User: The target is 2-amino-thiazoline-4-carboxylic acid hydrolase from Pseudomonadota.

Its sequence is: MVKRLGEDEAQSILDAAIRQAAIAEGANLASQAPNGETSMKSFIDHFELWTRGGALEVEVHQATDERFEFDVTRCRYSETYQEMGLGHIGQLLSCNRDECFCEGYDPKIKLERKQTIMAGDARCTFRYRYETENN

The starting design, an 86-residue minibinder, is: NFLFEREFNLAIYLLKVLEKLVDNFDSISEVMVYSFIYIFKVIFKFAYNLLKEGDSKFRRKARRIIRRLRRLYRKFKRKLRRLRRQ

Backbone model:
Amino acid sequence: MVKRLGEDEAQSILDAAIRQAAIAEGANLASQAPNGETSMKSFIDHFELWTRGGALEVEVHQATDERFEFDVTRCRYSETYQEMGLGHIGQLLSCNRDECFCEGYDPKIKLERKQTIMAGDARCTFRYRYETENN
Amino acid sequence: NFLFEREFNLAIYLLKVLEKLVDNFDSISEVMVYSFIYIFKVIFKFAYNLLKEGDSKFRRKARRIIRRLRRLYRKFKRKLRRLRRQ
């Protein structure tokens, strides 16, 4: 009982902190854009940071003003967390940041990701879309 | 290395959160104690990975994190002893 409840509380604290940090990271990157103007194109232009040093190996399917879609075929973040003995919470420590990062960067950019290597899938399926409201 | 920089930044953020938790609790619960140790171990694992796999820059950063964790643990234990005597 105490062990399970303590783990749940700790993971809740970690999740909240990690999500807040990712939103702030995205917002900080957005603040560096001229006049704070962001778009799908500016988001894609930052993509090199994600693959820098071979941390991710990717297959890009589409990169337009409305959609950015790619698969991650190898994730060194996942490998590192497994080696650290933290694989069981790797989704919380790493993958959950991706949605929060784009929320912080430009809240019109929405992420759908149905598969992750961290969860045991063969690849991560990133499907970003630029969401607009027509009134 | 971008991976290590992000791990270091996260470890620092979590350490600050853990420091605030220690500063602000005023009663003992076994669940709270367990959750502190759990988060402490997570931060320590990040620091240990930086010591093991990082260059000299990240090893120095990791040693700084470990020193802060040690001081925080001593502070936590002192506070537990004080609260238990009440």
């Amino acid at each position: 009982m105490v062990k399970r409840l303590g783990e749940d509380e700790a993971q809740s604290i970690l999740d909240a902190a990690i999500r807040q940090a990712a939103i702030a990271e995205g917002a900080n990157l957005a603040s560096q854009a001229p006049n704070g103007e962001t778009s799908m194109k500016s988001f894609i232009d930052h993509f090199e940071l994600w693959t820098r040093g071979g941390a991710l190996e990717v297959e890009v399917h589409q990169a337009t003003d409305e959609r950015f879609e790619f698969d991650v075929t190898r994730c060194r973040y996942s490998e590192t967390y497994q080696e650290m003995g933290l694989g069981h919470i790797g989704q919380l420590l790493s993958c959950n940041r991706d949605e929060c990062f784009c929320e912080g960067y430009d809240p019109k950019i929405k992420l759908e990701r149905k598969q992750t290597i961290m969860a045991g899938d063969a690849r991560c399926t990133f499907r970003y879309r630029y969401e607009t409201e027509n009134n | 290395n971008f991976l290590f920089e992000r791990e270091f930044n996260l470890a620092i953020y979590l350490l600050k959160v853990l420091e605030k938790l220690v500063d602000n609790f005023d009663s003992i619960s076994e669940v709270m104690v367990y959750s502190f140790i759990y988060i402490f171990k997570v931060i320590f694992k990040f620091a240990y990975n930086l010591l093991k796999e990082g260059d000299s820059k990240f090893r120095r950063k990791a040693r700084r994190i470990i020193r802060r964790l040690r001081r925080l643990y001593r502070k936590f234990k002192r506070k537990l002893r004080r609260l238990r005597r009440q």

What is the site like?

Reply: It is mostly helical. One target helix presents A10, I13, L14 and I18, with charged E25 farther along, while Y77, Y81, M84, L86 and R97 form a neighbouring patch. The binder covers these with its first two helices. All structures and outcomes here are computed, not measured.

User: What happens to binding when the binder carries F2S and E7T?

Reply: It probably deteriorates sharply. In the binder's first helix, F2 grazes target L49 and Y77, and E7 brushes target T80, Y81 and M84. Neither replacement keeps a steady contact, and the binder sits differently. Those light contacts may help orient it. The starting design remains the running best.

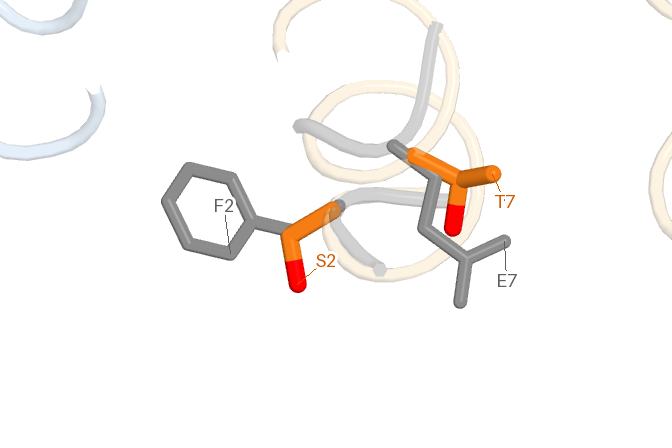
Binder E7T and F2S, with the old binder laid onto the new pose; old side chains are gray, new ones orange, and target residues, too distant to appear here, blue. Here and below, any dashes link polar atoms that lie close in one sampled model; the discussion ignores those that don't recur across predictions.

User: Could L3A with S35N give the binder a tighter hold?

Reply: No, the predicted hold stays similar, so neither is kept. Shortening first-helix L3 removes its packing against target Y77. The pose changes, and position 35 on the second helix leaves target G6, E9 and A10 to meet I18 and hydrogen-bond to R97 and the L93 backbone. The new contacts may offset the lost ones.

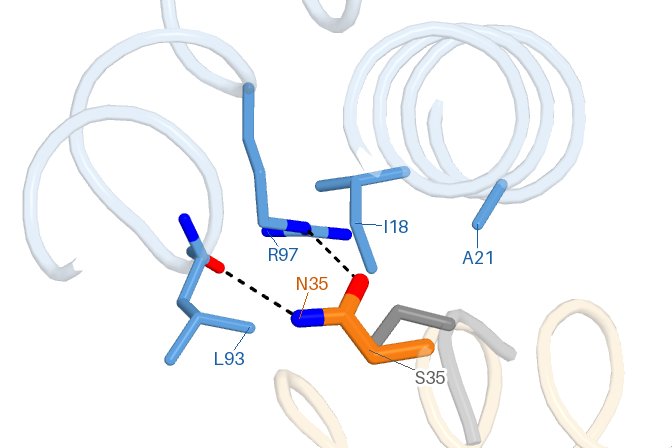
Binder S35N near target I18, A21, L93 and R97, with the old binder laid onto the new pose.

User: If the running best acquires Y34N and S35N, which way would binding move?

Reply: Steeply downward, most likely. Binder Y34 ordinarily lies across target K3, G6 and E7, with S35 alongside. This mutant has no reliable placement, so its contacts are unknown, though asparagine plausibly cannot cover the surface that the ring does.

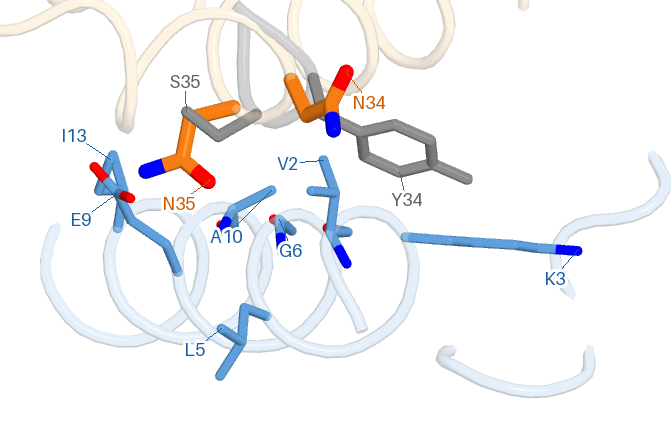
Binder Y34N and S35N, laid onto the earlier pose beside target K3, G6, E9 and A10.

User: Would S35A with Y38F hurt how the binder sticks?

Reply: No, likely no real effect, and the running best stands. Binder A35 touches the same target residues as the serine. On the same helix, F38 keeps the ring's contacts with target E7, A10, Q11 and L14 and adds I89, but without the hydroxyl it loses hydrogen bonds to Q11 and H88. Either those bonds matter little or the alanine compensates.

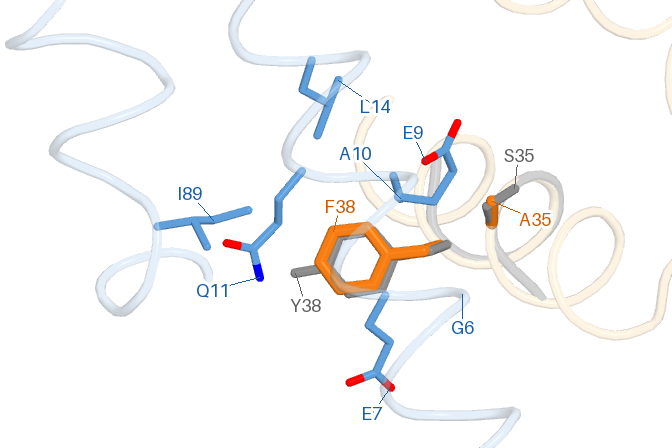
Binder Y38F and S35A with target G6, A10, Q11, L14 and I89.

User: How does binding respond to F2E and I39P?

Reply: It probably deteriorates badly. Binder E2 lacks the phenylalanine's light contacts. Second-helix I39 nestles against target A10, I13 and L14, whereas P39 meets target I18 in a different pose. Proline lacks a backbone hydrogen-bond donor and may distort the helix.

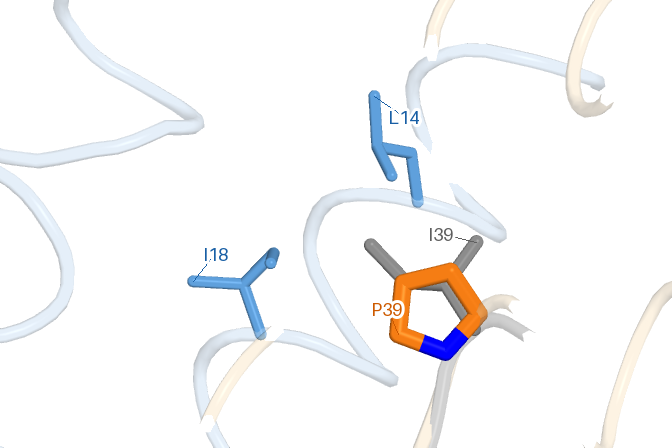
Binder I39P near target L14 and I18, with the old binder laid onto the new pose.

User: Could L3M with I39P tighten the hold?

Reply: No, a far looser hold is predicted. Binder L3 and I39 normally rest on target Y77 and the patch around target I13, respectively, but this mutant cannot be placed with confidence. The recurring proline is the likelier cause, though it is never tried alone.

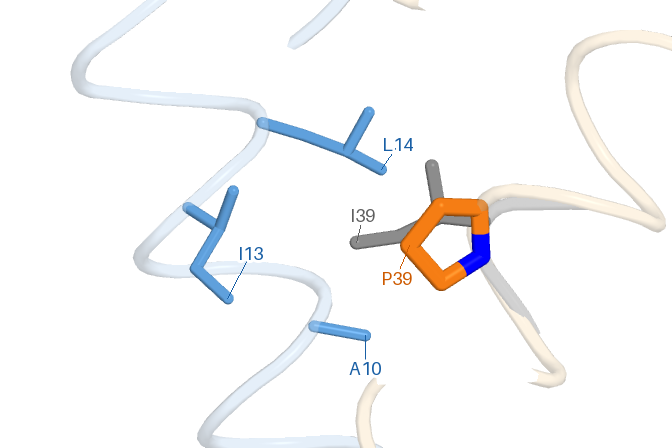
Binder I39P, laid onto the earlier pose beside target A10, I13 and L14.

User: Suppose the running best takes L3A and Y34T. Where would binding go?

Reply: Far downward, most likely. The side chains covering target Y77 and the area around target G6 both shrink, and no dependable pose emerges. Since L3A is tolerated alongside S35N, suspicion falls on threonine, which is smaller than tyrosine and less comfortable in a helix.

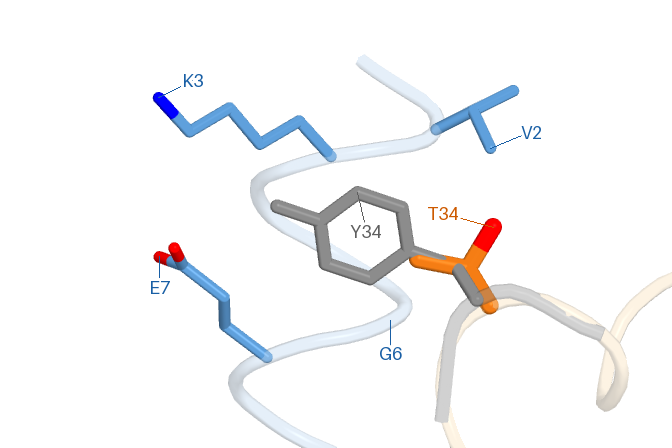
Binder Y34T, laid onto the earlier pose beside target V2, K3, G6 and E7.

User: Would S35A with I37H hurt binding?

Reply: No, it is predicted to help, actually, and this mutant becomes the running best. Binder A35 sits against target E9 and A10, giving up the serine's contact with G6, and binder L3 gains target R76. Position 37, also on the second helix, has no steady target contact before or after. Alanine favors helices and may suit this close fit, but the contacts do not show which replacement is responsible.

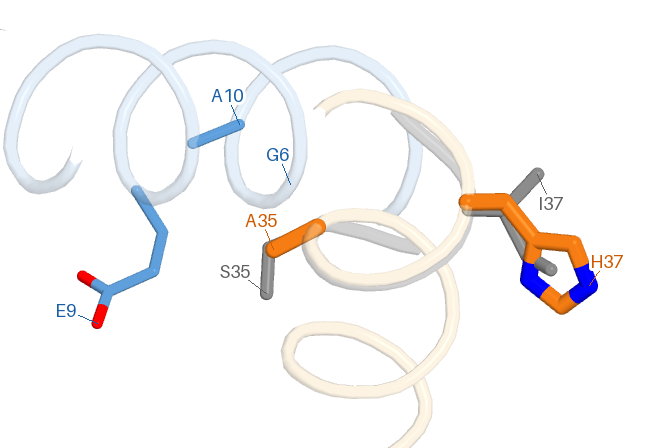
Binder S35A and I37H with target G6, E9 and A10.

User: What happens when that binder also carries L10M and F46L?

Reply: Binding probably improves, and both join the running best. First-helix L10 only skims target I18, L93 and R97, while M10 settles against I18 and R97. Second-helix L46 keeps the phenylalanine's contacts with target Y81 and M84 but drops L86 and L93. Binder E7 now rests against target Y81, hydrogen-bonds to it and forms a salt bridge with target R97, while binder L3 loses target R76. Flexible methionine and smaller leucine may together let this region fit more closely.

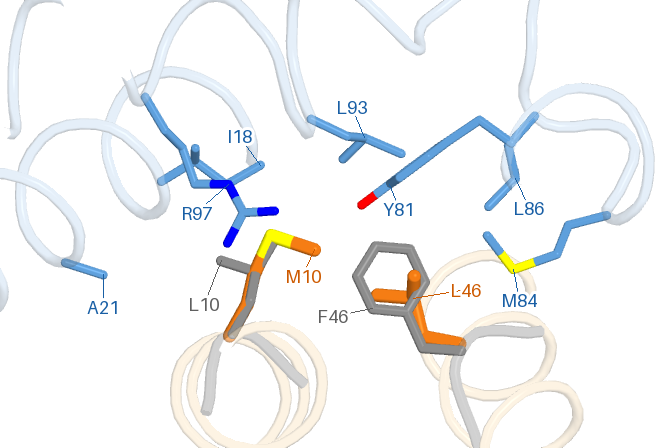
Binder F46L and L10M with target I18, Y81, M84, L86, L93 and R97.

User: Could R6Q with Y48D give a tighter hold?

Reply: No, a looser one is expected. First-helix R6 forms a salt bridge with target E25, which neutral Q6 merely brushes. Binder E7 also loses its links to target Y81 and R97, although binder M10 and V17 gain packing. Second-helix position 48 has no steady target contact either way, so any effect of the aspartate is presumably indirect.

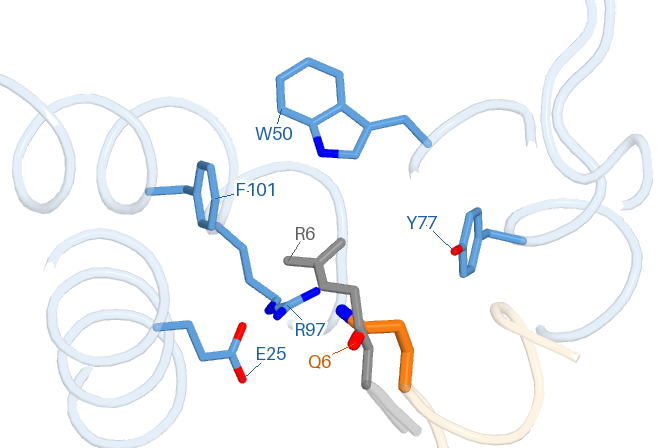
Binder R6Q with target E25, W50, Y77 and R97.

User: With L3T and V31M in the running best, which direction would binding take?

Reply: Downward, most likely. Binder T3 loses the leucine's contact with target Y77. On the second helix, V31 touches target L5, but M31 lies against target W50 and makes a backbone hydrogen bond to R97. The binder sits differently, and the new contacts apparently fail to make up for the old.

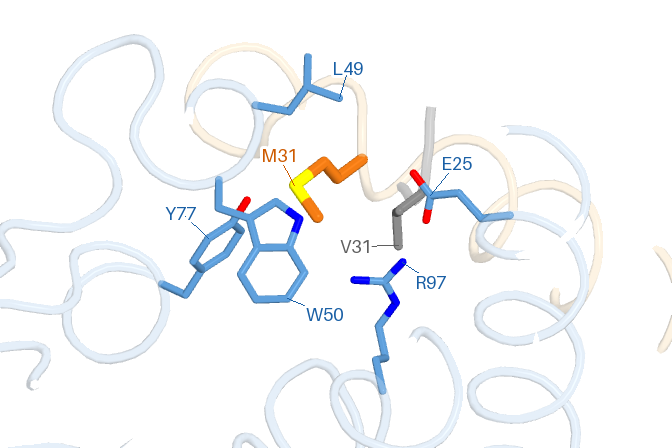
Binder V31M near target W50, Y77 and R97, with the old binder laid onto the new pose.

User: Would V17I with Y34N hurt how it sticks?

Reply: Yes, it is predicted to hurt greatly. First-helix position 17 grazes target I13 and A17 with either side chain. Binder N34 trades the ring's spread over target K3, G6 and E7 for packing on L5 and a hydrogen bond to its backbone. Binder R6 also switches its salt bridge from target E25 to D98. Losing the tyrosine again looks like the main cost.

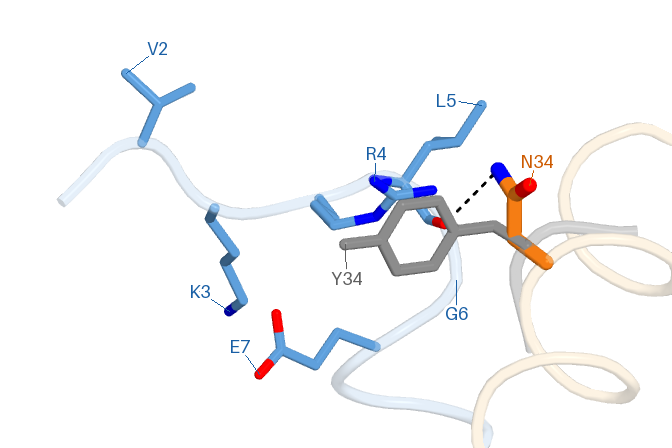
Binder Y34N with target K3, L5, G6 and E7.

User: What do L14G and E30I do to binding?

Reply: It probably deteriorates severely. The binder's first-helix L14 presses against the target's own L14 and I18, and glycine keeps neither contact. Second-helix position 30 touches target V2 before and after. Binder R6 and E7 also lose target E25 and Y81, respectively. Glycine plausibly leaves a hydrophobic gap and loosens the helix.

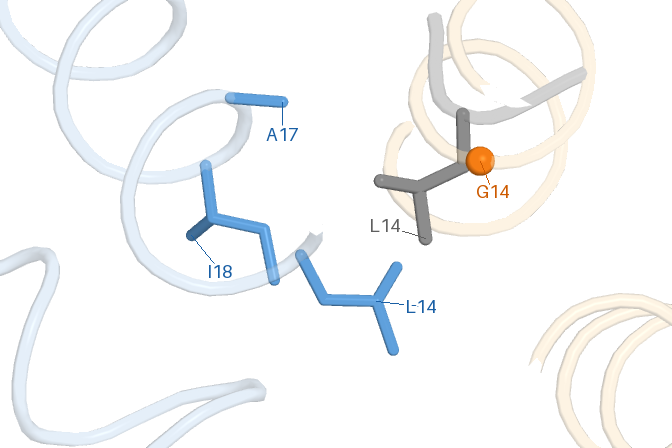
Binder L14G with target L14, A17 and I18.

User: Could R6Y with Y34N strengthen the hold?

Reply: No, the modelled hold is much looser. The binder gives up both the charge that pairs with target E25 and the ring over target G6, and has no trustworthy pose. This matches the other Y34N mutants, so the part played by R6Y is unclear.

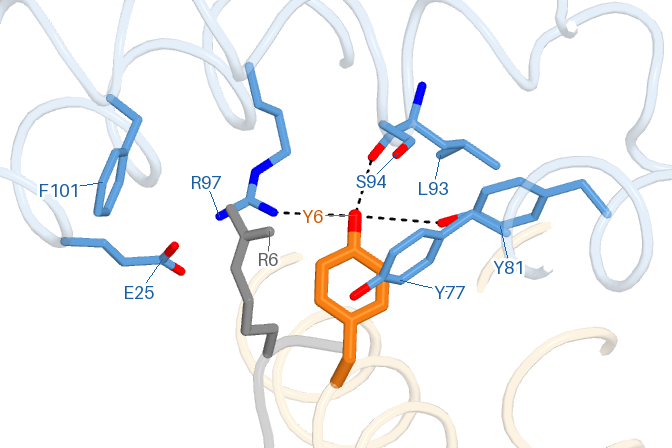
Binder R6Y with target E25, Y77, Y81 and R97.

User: If the running best acquires E30I and A35Y, where does binding move?

Reply: Sharply downward, most likely. Binder E30 touches target V2, and A35 fits closely against target E9 and A10, where a tyrosine may simply be too large. The mutant's placement is too uncertain for contacts to confirm that.

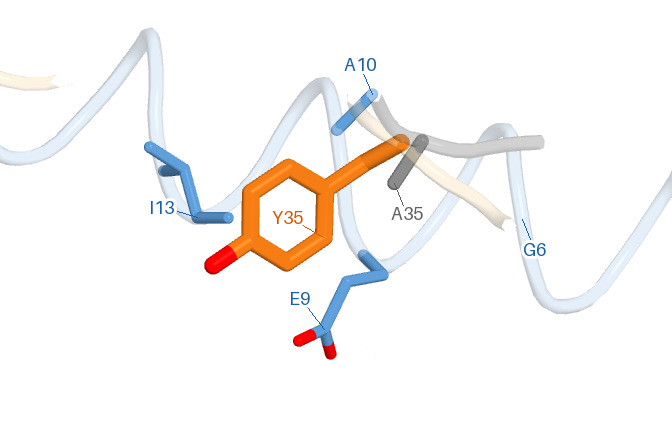
Binder A35Y, laid onto the earlier pose beside target G6, E9, A10 and I13.

User: Would R6Q with Y13N weaken binding?

Reply: No, likely no real effect, and neither is carried forward. Binder Q6 loses the salt bridge to target E25. First-helix Y13 lies on target A17 and A21 and hydrogen-bonds to Q20, whereas N13 bonds to the A17 backbone. Binder E7 loses target Y81, and binder M10 gains target L93. The contacts do not readily explain the level result, but it suggests the E25 salt bridge is not essential.

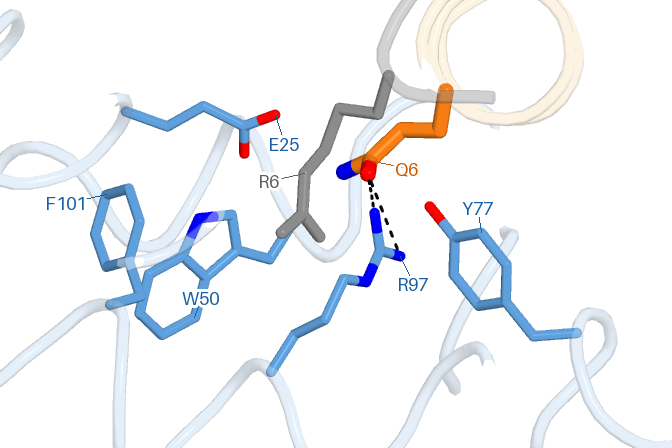
Binder R6Q with target E25, Y77, R97 and F101.

User: What happens to binding with R6A and K45R?

Reply: It probably deteriorates. Binder A6 cannot pair with target E25 and only skims Y77. Second-helix R45 keeps the lysine's contact with target L86 and adds a hydrogen bond to the G85 backbone. Binder F2 slides from target L49 and W50 to Y77, and binder E7 loses its hydrogen bond to target Y81. That rearrangement may outweigh the added bond.

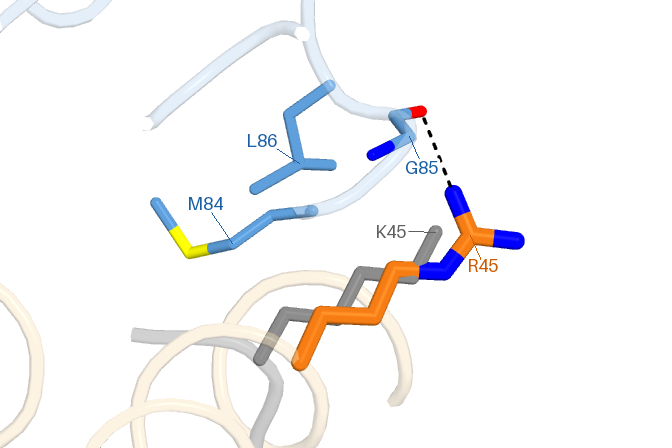
Binder K45R with target M84, G85 and L86.

User: Could E7D with Y38M give a firmer grip?

Reply: No, a far weaker grip is predicted, with no reliable pose. Aspartate may be too short to reach target Y81 and R97 as binder E7 does. Methionine lacks both the ring that binder Y38 lays against target A10, L14 and I89 and the hydroxyl it offers Q11 and H88. Either loss could contribute.

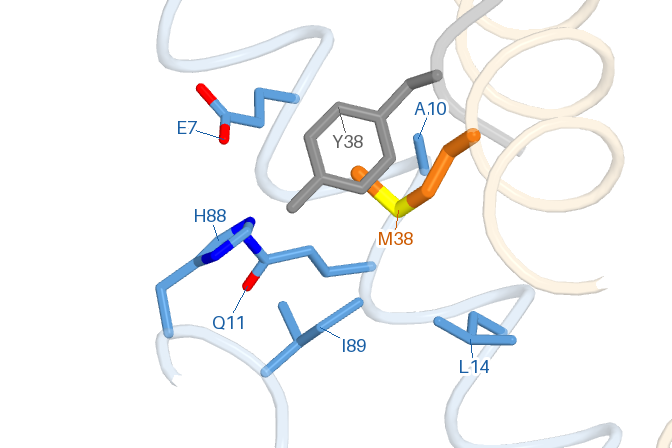
Binder Y38M, laid onto the earlier pose beside target A10, Q11, L14, H88 and I89.

User: Which design is best overall, and what does this target want?

Reply: The best carries L10M, S35A, I37H and F46L. It is predicted to bind far better than the start, with a confidently modelled interface.

Its sequence is: NFLFEREFNMAIYLLKVLEKLVDNFDSISEVMVYAFHYIFKVIFKLAYNLLKEGDSKFRRKARRIIRRLRRLYRKFKRKLRRLRRQ

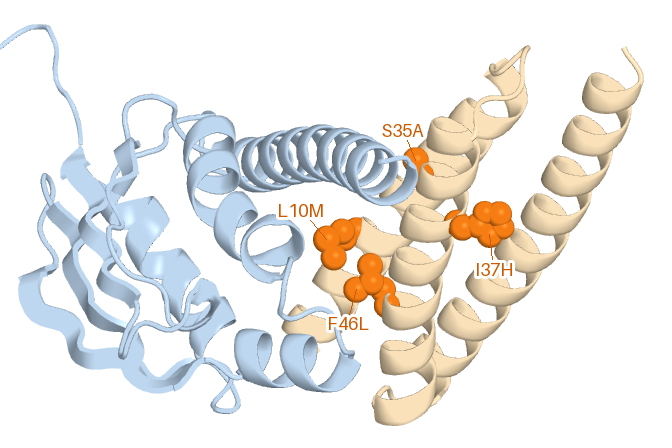
The whole final complex, with the target pale blue, the binder pale orange and side chains that differ from the start as orange spheres.

The predictions favor a binder whose second helix fits closely along the target from K3 to L14: tyrosine at binder position 34, a small residue such as alanine at 35, an aromatic ring at 38 and hydrophobic isoleucine at 39. On the first helix, they favor leucine at 14 and methionine at 10 against target I18, with glutamate at 7 reaching target Y81 and R97. Leucine at binder position 46 suits target Y81 and M84. Arginine at 6 pairs with target E25, though glutamine is tolerated alongside Y13N.

They disfavor shrinking binder Y34, proline at 39, glycine at 14, a bulky ring at 35 and a shorter side chain at 7. Because every replacement comes paired with another, each of these single-position preferences is an inference.